Mutations in a nanobody designed against a putative pyridoxamine 5'-phosphate oxidase domain

An arginine stood out at the site, its long, positively charged side chain projecting from a strand near a phenylalanine and a valine. It belonged to the target, an Actinomycetota protein containing a putative pyridoxamine 5'-phosphate oxidase domain. All structures and effects on binding described here were computed, and none was tested experimentally.

Target: MGIAPLSIPVEPHDIGQQLHDRPFSYLITVCDGRSHVVALVPEVDGAVLRFVSTGKTSRRDVEANPFVTVVWPPSETSEYSLIADGRATVNGEGLSIVVGRAVLHRPA

Starting nanobody: QVQLVESGGGLAKPGGSLRLSCVATGTTLGESILGWYRQAPGKDRELVAEIFDPDTTLYADSVKGRFTISRDDAKNAVYLQMSDLKSEDTAVYYCNIFIMYYDGYRPSGDDYWGQGTRVTVSS

Predicted complex (target, then binder):
Amino acid sequence: MGIAPLSIPVEPHDIGQQLHDRPFSYLITVCDGRSHVVALVPEVDGAVLRFVSTGKTSRRDVEANPFVTVVWPPSETSEYSLIADGRATVNGEGLSIVVGRAVLHRPA
Amino acid sequence: QVQLVESGGGLAKPGGSLRLSCVATGTTLGESILGWYRQAPGKDRELVAEIFDPDTTLYADSVKGRFTISRDDAKNAVYLQMSDLKSEDTAVYYCNIFIMYYDGYRPSGDDYWGQGTRVTVSS
Repeated sequence: MGIAPLSIPVEPHDIGQQLHDRPFSYLITVCDGRSHVVALVPEVDGAVLRFVSTGKTSRRDVEANPFVTVVWPPSETSEYSLIADGRATVNGEGLSIVVGRAVLHRPA
Repeated sequence: QVQLVESGGGLAKPGGSLRLSCVATGTTLGESILGWYRQAPGKDRELVAEIFDPDTTLYADSVKGRFTISRDDAKNAVYLQMSDLKSEDTAVYYCNIFIMYYDGYRPSGDDYWGQGTRVTVSS
């Protein structure tokens, strides 16, 4: 019986399998060294995330810097957060994200 | 230095087809996110398609079912097969590679862009 890993890679296409008990996410965008964080629930299709609507700040940030991170916090049944990094594009009043990397991560 | 060179643009008739190619030098495609964007005169650059792997693609609604993005890592190339072309597809098309950095440093990502290839669809 080994020590539980700090981080466990998740194939981006398998993100949806990790979300049954994770009711929301934090969307993190960055512009000019300043982060913006909002709590939202994306639609998930494989490794593509869709936030149907976001605030204007998130869209502005993505136009300047398309790198985004999405974090689903720990649930009552798992100490791990799910963290996804990817490239976002403005799509209507929201964002679409192609995920390039995902991990489960627990407190050290 | 990362360089991207697009080719395959040109003049097409409505309903026609073109295949755009983009070859990267100075990097490998690897785990990068690759894309095609376009810019029509007087408009902002817009997403056409992105690909991470064959099962992970994103298309603009205006091109779904007509355009197909693909990648060939052995040739260090990304392609856009355009079918059923319409006059609204007239634009300069830009190849994009988005490289993410994980190595012992805060994760980040950078875009790299080609110089563009012109597509004209004349009615």

Numbering was sequential along each chain and followed no antibody scheme. All mutations were in the binder, and the starting design served as the first running best. In it, binder E50 and D111 formed salt bridges with the arginine, target R87, while binder Y37 and F98 lay against it. Binder I33 and L58 covered target V98, and CDR3 rested on target F67.

1. Owing to F to E at position 98 and D to E at position 111, both in CDR3, the modeled complex weakened greatly and the variant was dropped. No reliable binding arrangement emerged. The F98 ring had covered target P66, F67 and R87, a largely nonpolar surface that glutamate probably suited poorly, although the longer acid at 111 may also have contributed.

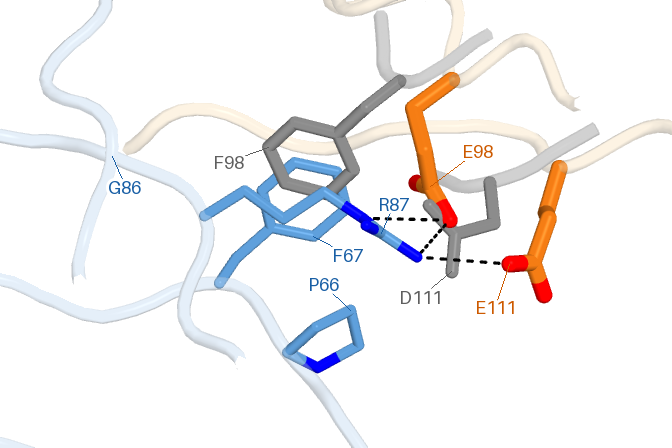
F98E and D111E near target P66, F67, G86 and R87, with old side chains gray, new ones orange and target residues blue. Each close-up shows one of several predicted models, with close polar atoms joined by dashes; the description keeps to bonds found in a majority of the models.

2. What P to L at position 107 produced was tighter predicted binding, and this variant became the running best. The CDR3 proline had touched only target F67, whereas leucine also reached D85, G86 and G100. Glycines leave backbone exposed, and leucine plausibly filled the space above them. The binder also settled differently, bringing its L47 to target N91 and drawing its Y37 off target R87.

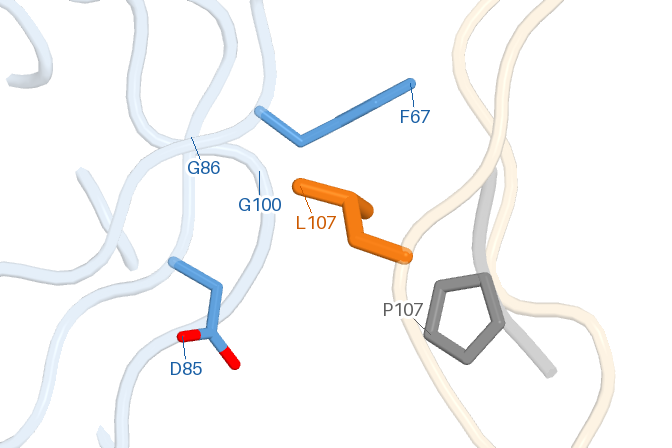
P107L beside target F67, D85, G86 and G100, with the old binder laid onto the new pose.

3. When E to R at position 50 and L to M at position 58 were put into CDR2, predicted affinity fell sharply. The variant could not be placed reliably and was dropped. Binder E50 had paired with target R87, and L58 had met target V48 and S96. Replacing attraction with repulsion was the likelier cause, though neither mutation was tested alone.

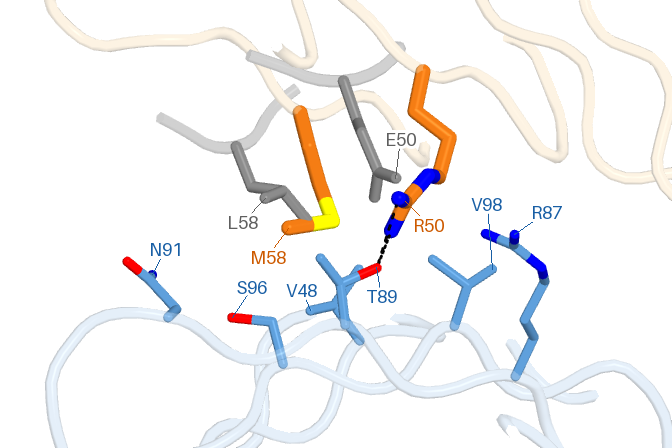
E50R and L58M near target V48, R87, T89, N91, S96 and V98.

4. The variant with I to V at position 33 and D to L at position 53 was set against the running best, and its predicted binding was inferior. In CDR1, the shorter valine kept target V98 but no longer reached R87. In CDR2, leucine gave up a faint contact with target H13. Either loss could have mattered, and neither mutation was kept.

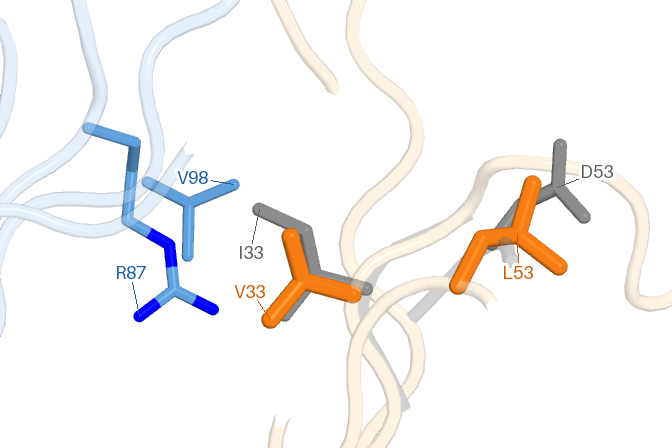
I33V and D53L with target R87 and V98.

5. Owing to Y to T at position 101 and L to P at position 107, the modeled complex weakened greatly and the running best stood. Neither residue at 101 engaged the target consistently. Proline only grazed target F67 and left D85, G86 and G100, undoing the coverage gained in variant 2, which probably explained much of the decline.

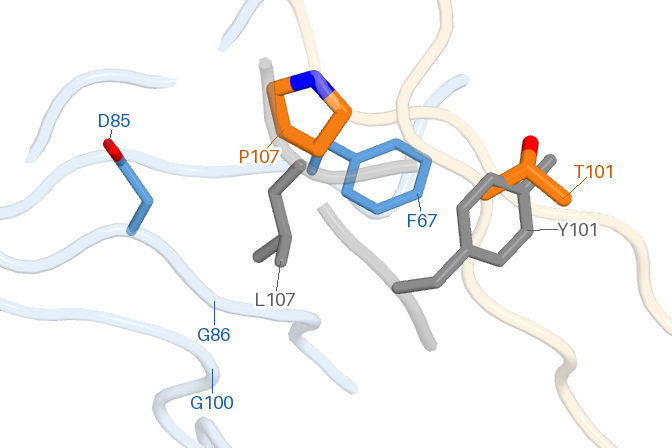
Y101T and L107P with target F67, D85, G86 and G100.

6. What F to Y at position 52 and L to F at position 107 produced was much weaker predicted binding, and both were discarded. The model gave no dependable complex. Binder F52 had lain against target V48 and V98, where an added hydroxyl might have been hard to accommodate, but this variant could not separate that from the added bulk at 107.

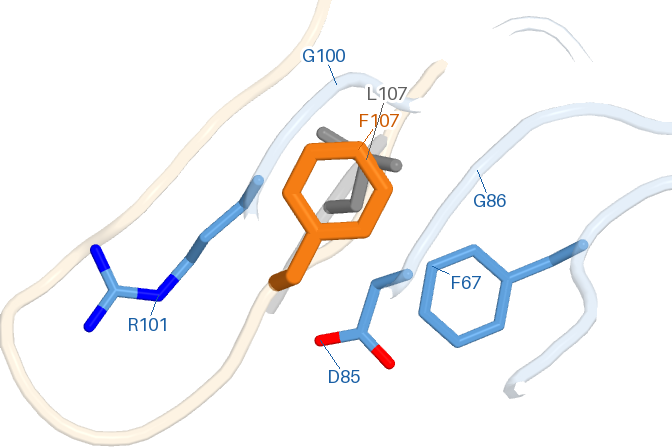
L107F near target F67, D85, G86, G100 and R101.

7. When L to Y at position 107 and S to P at position 108 were introduced, predicted affinity fell, and neither was retained. Proline made closer contact with target F67 than serine had, but tyrosine merely brushed it and abandoned D85, G86 and G100. The binder moved, and its L47 and L58 left target N91 and V48, respectively.

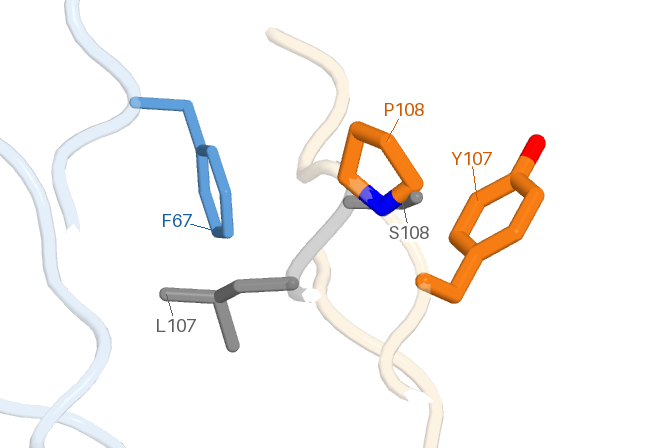
L107Y and S108P beside target F67, with the old binder laid onto the new pose.

8. The variant with only L to F at position 107 was set against the running best, and its predicted binding was about equal, so leucine stayed. Phenylalanine traded the leucine's contacts for target R101, while the repositioned binder's Y37 regained a hydrogen bond to target R87. These gains may have offset the losses. The decline in variant 6 therefore pointed to the tyrosine at 52, alone or in combination.

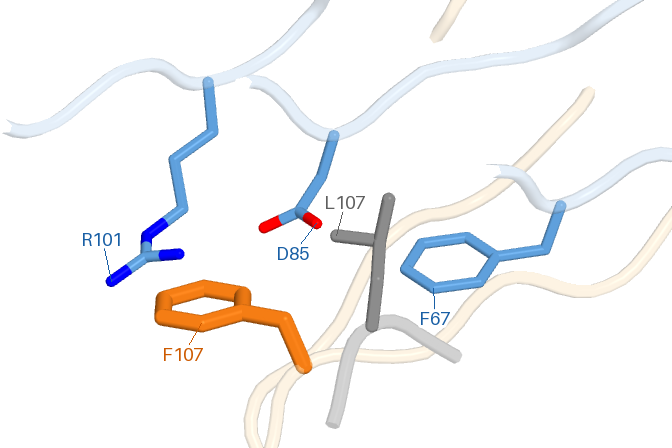
L107F near target F67, D85 and R101, with the old binder laid onto the new pose.

9. Owing to I to Y at position 33 and D to A at position 53, the modeled complex weakened greatly and the variant was dropped. Tyrosine kept target R87 and V98, added G86, and hydrogen-bonded to the backbone of V98 and G100. Alanine lost the light touch on target H13. The binder was displaced, however, losing contact with target V48, N91 and R101, possibly to make room for the ring.

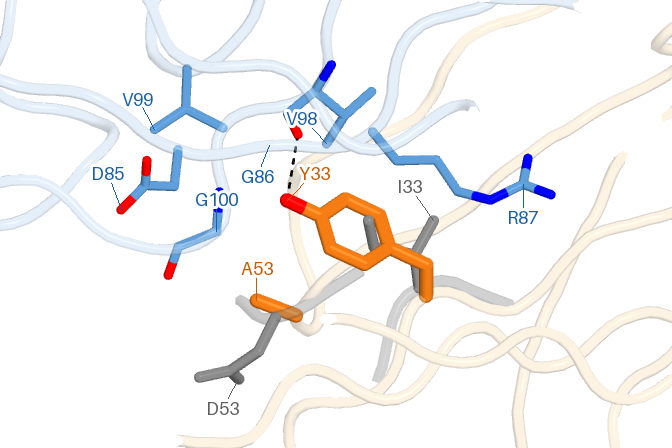
I33Y and D53A near target D85, G86, R87, V98, V99 and G100, with the old binder laid onto the new pose.

10. What E to T at position 50 and F to P at position 52 produced was weaker predicted binding, and the running best stood. Threonine met target V98 but could not replace the salt bridge to R87. Proline touched target A47 instead of V48 and V98. The binder also slid, leaving its D53 near the like charge of target E11.

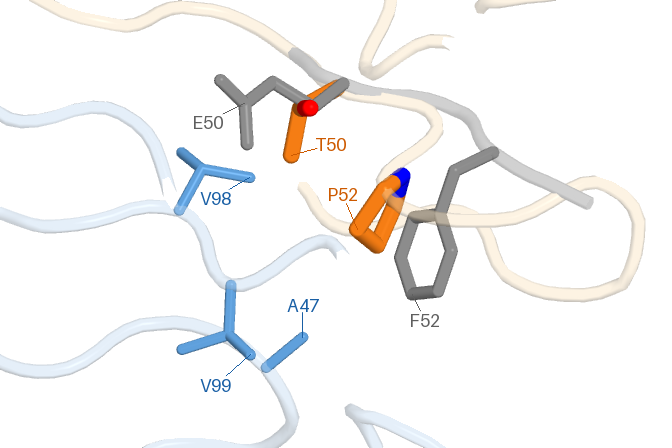
E50T and F52P near target A47, V98 and V99, with the old binder laid onto the new pose.

11. When L to I at position 58 and S to G at position 108 were introduced, predicted affinity rose, and both were carried forward in a new running best. Isoleucine met target V48 and S96 as leucine had, and glycine, like serine, only skimmed target F67. The contacts did not explain the gain.

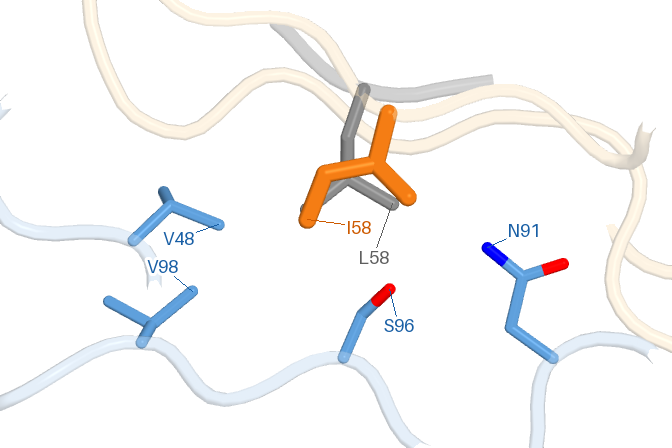
L58I beside target V48, N91, S96 and V98.

12. The variant with G to I at position 109 was set against the running best, and its predicted binding was far inferior, so glycine stayed. Glycine had scarcely reached target F67, whereas isoleucine pressed against F67 and R87. The added contact did not account for the loss; CDR3 may have needed glycine's small size or flexibility.

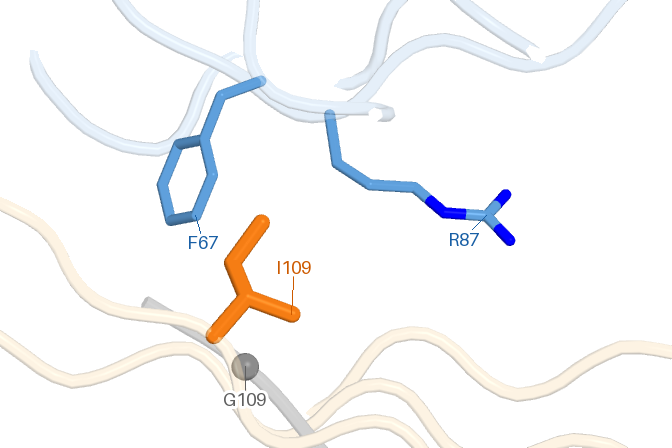
G109I beside target F67 and R87.

13. With L to F at position 29, the modeled complex stayed about as strong as before, and the mutation was not adopted. Neither side chain at this CDR1 position made lasting contact with the target.

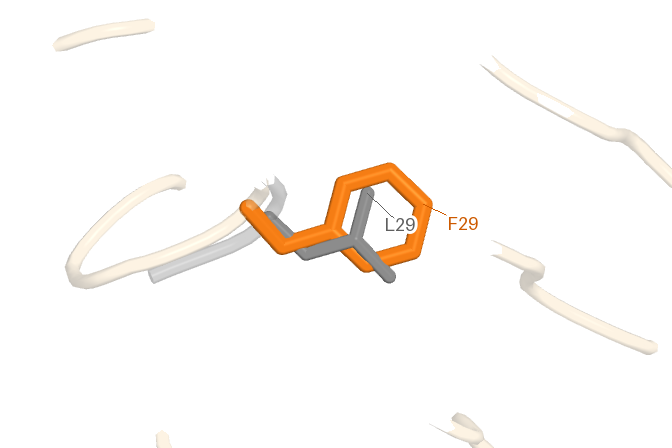
L29F, with no target residue close enough to be drawn.

14. What L to F at position 29 and D to G at position 55 produced was essentially unaltered predicted binding, and neither was kept. Position 55 in CDR2 also stayed clear of the target, which probably made its charge dispensable.

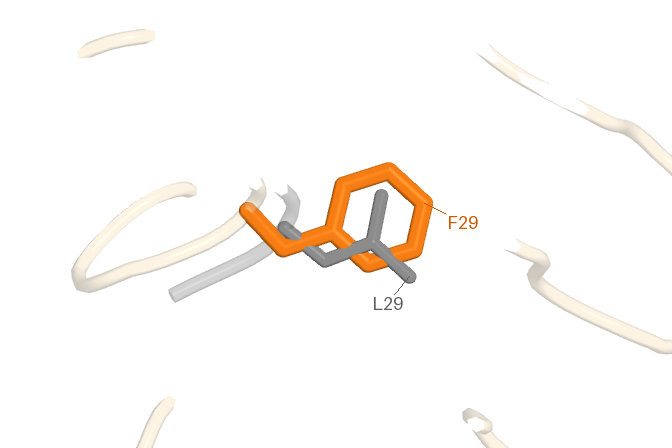
L29F, with no target residue near enough to be shown.

15. When D to E at position 53 and F to D at position 98 were introduced, predicted affinity fell and the variant was dropped. Binder E53 gained a hydrogen bond to target H13. Binder D98 and D111 formed salt bridges with target R87, but binder E50 lost its own, and position 98 no longer covered target F67. The new polar contacts apparently did not compensate.

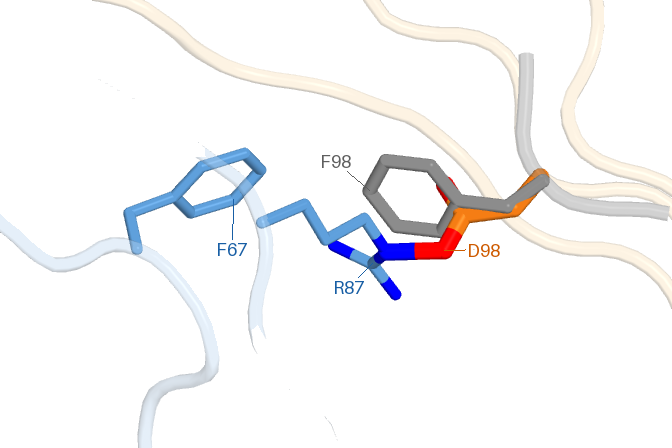
F98D beside target F67 and R87.

16. The variant with Y to A at position 59 and F to K at position 98 was set against the running best, and its predicted binding was far inferior, so it was discarded. Position 59 remained marginal to the interface. Lysine lost target F67 and placed a positive side chain against target R87, which again switched partners from binder E50 to D111. Declines with both charges at 98 suggested that the ring mattered.

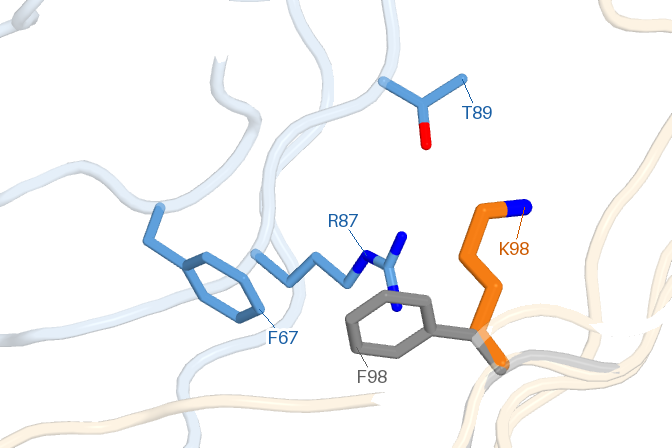
F98K near target F67, R87 and T89.

17. Owing to I to Y at position 33 alone, the modeled complex weakened greatly, and isoleucine stayed. No trustworthy arrangement was found. Together with variant 9, this suggested that tyrosine was too bulky for the space isoleucine occupied between target R87 and V98.

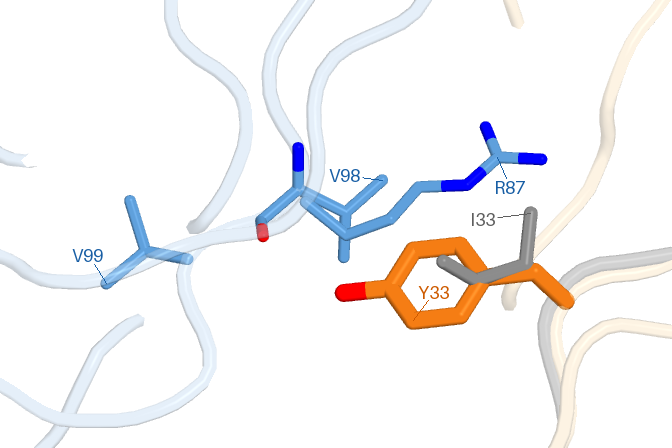
I33Y near target R87, V98 and V99, with the variant laid onto the earlier design's pose.

18. What F to L at position 52 and D to E at position 111 produced was tighter predicted binding, and both were kept. Leucine touched target V98 more lightly than phenylalanine had, and neither acid at 111 held a consistent target contact. The contacts offered no explanation, and neither mutation could be credited separately.

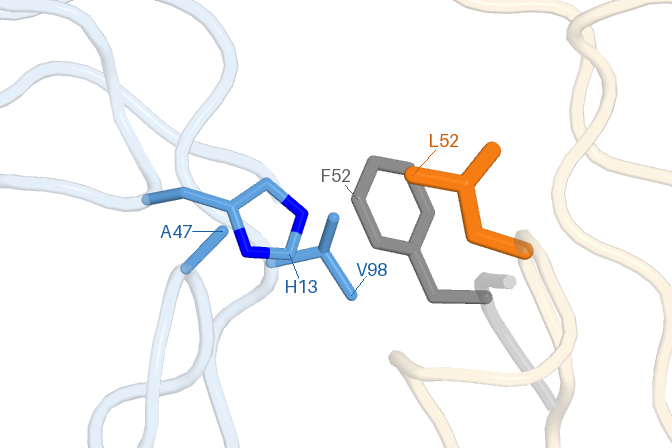
F52L near target H13, A47 and V98.

Variant 18 was the best design overall, with far stronger predicted binding than the start and a confidently modeled interface. It carried F to L at position 52, L to I at 58, P to L at 107, S to G at 108 and D to E at 111.

Final nanobody: QVQLVESGGGLAKPGGSLRLSCVATGTTLGESILGWYRQAPGKDRELVAEILDPDTTIYADSVKGRFTISRDDAKNAVYLQMSDLKSEDTAVYYCNIFIMYYDGYRLGGDEYWGQGTRVTVSS

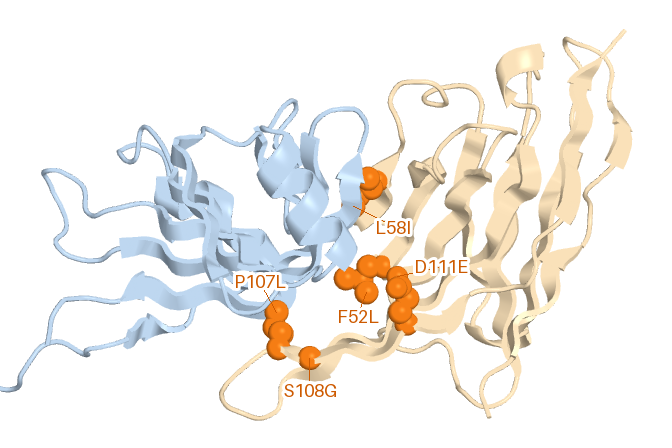
The final complex, with the target pale blue, the binder pale orange and side chains that differ from the start as orange spheres.

The predictions favored surrounding target R87 with one well-placed acid and nonpolar side chains: in the binder, glutamate at 50 for the salt bridge, phenylalanine at 98 to also cover target P66 and F67, and isoleucine at 33 to span across to target V98. They favored leucine at binder position 107, over target F67, D85, G86 and G100, although phenylalanine did about as well through other contacts. Aliphatic residues at 52 and 58, glycine at 108 and glutamate at 111 were favored only as paired mutations. At the rim, binder Y37, T56 and Y102 hydrogen-bonded to target T89, H13 and R101, respectively, and binder D61 paired with target R50, though none of these positions was varied.

The predictions argued most directly against tyrosine at binder position 33, proline at 107 and isoleucine in place of glycine at 109. Paired mutations also cautioned against a charge at 98, loss of the acid at 50, and tyrosine or proline at 52. Extra contacts did not ensure better predicted binding, particularly when they came at the expense of existing ones.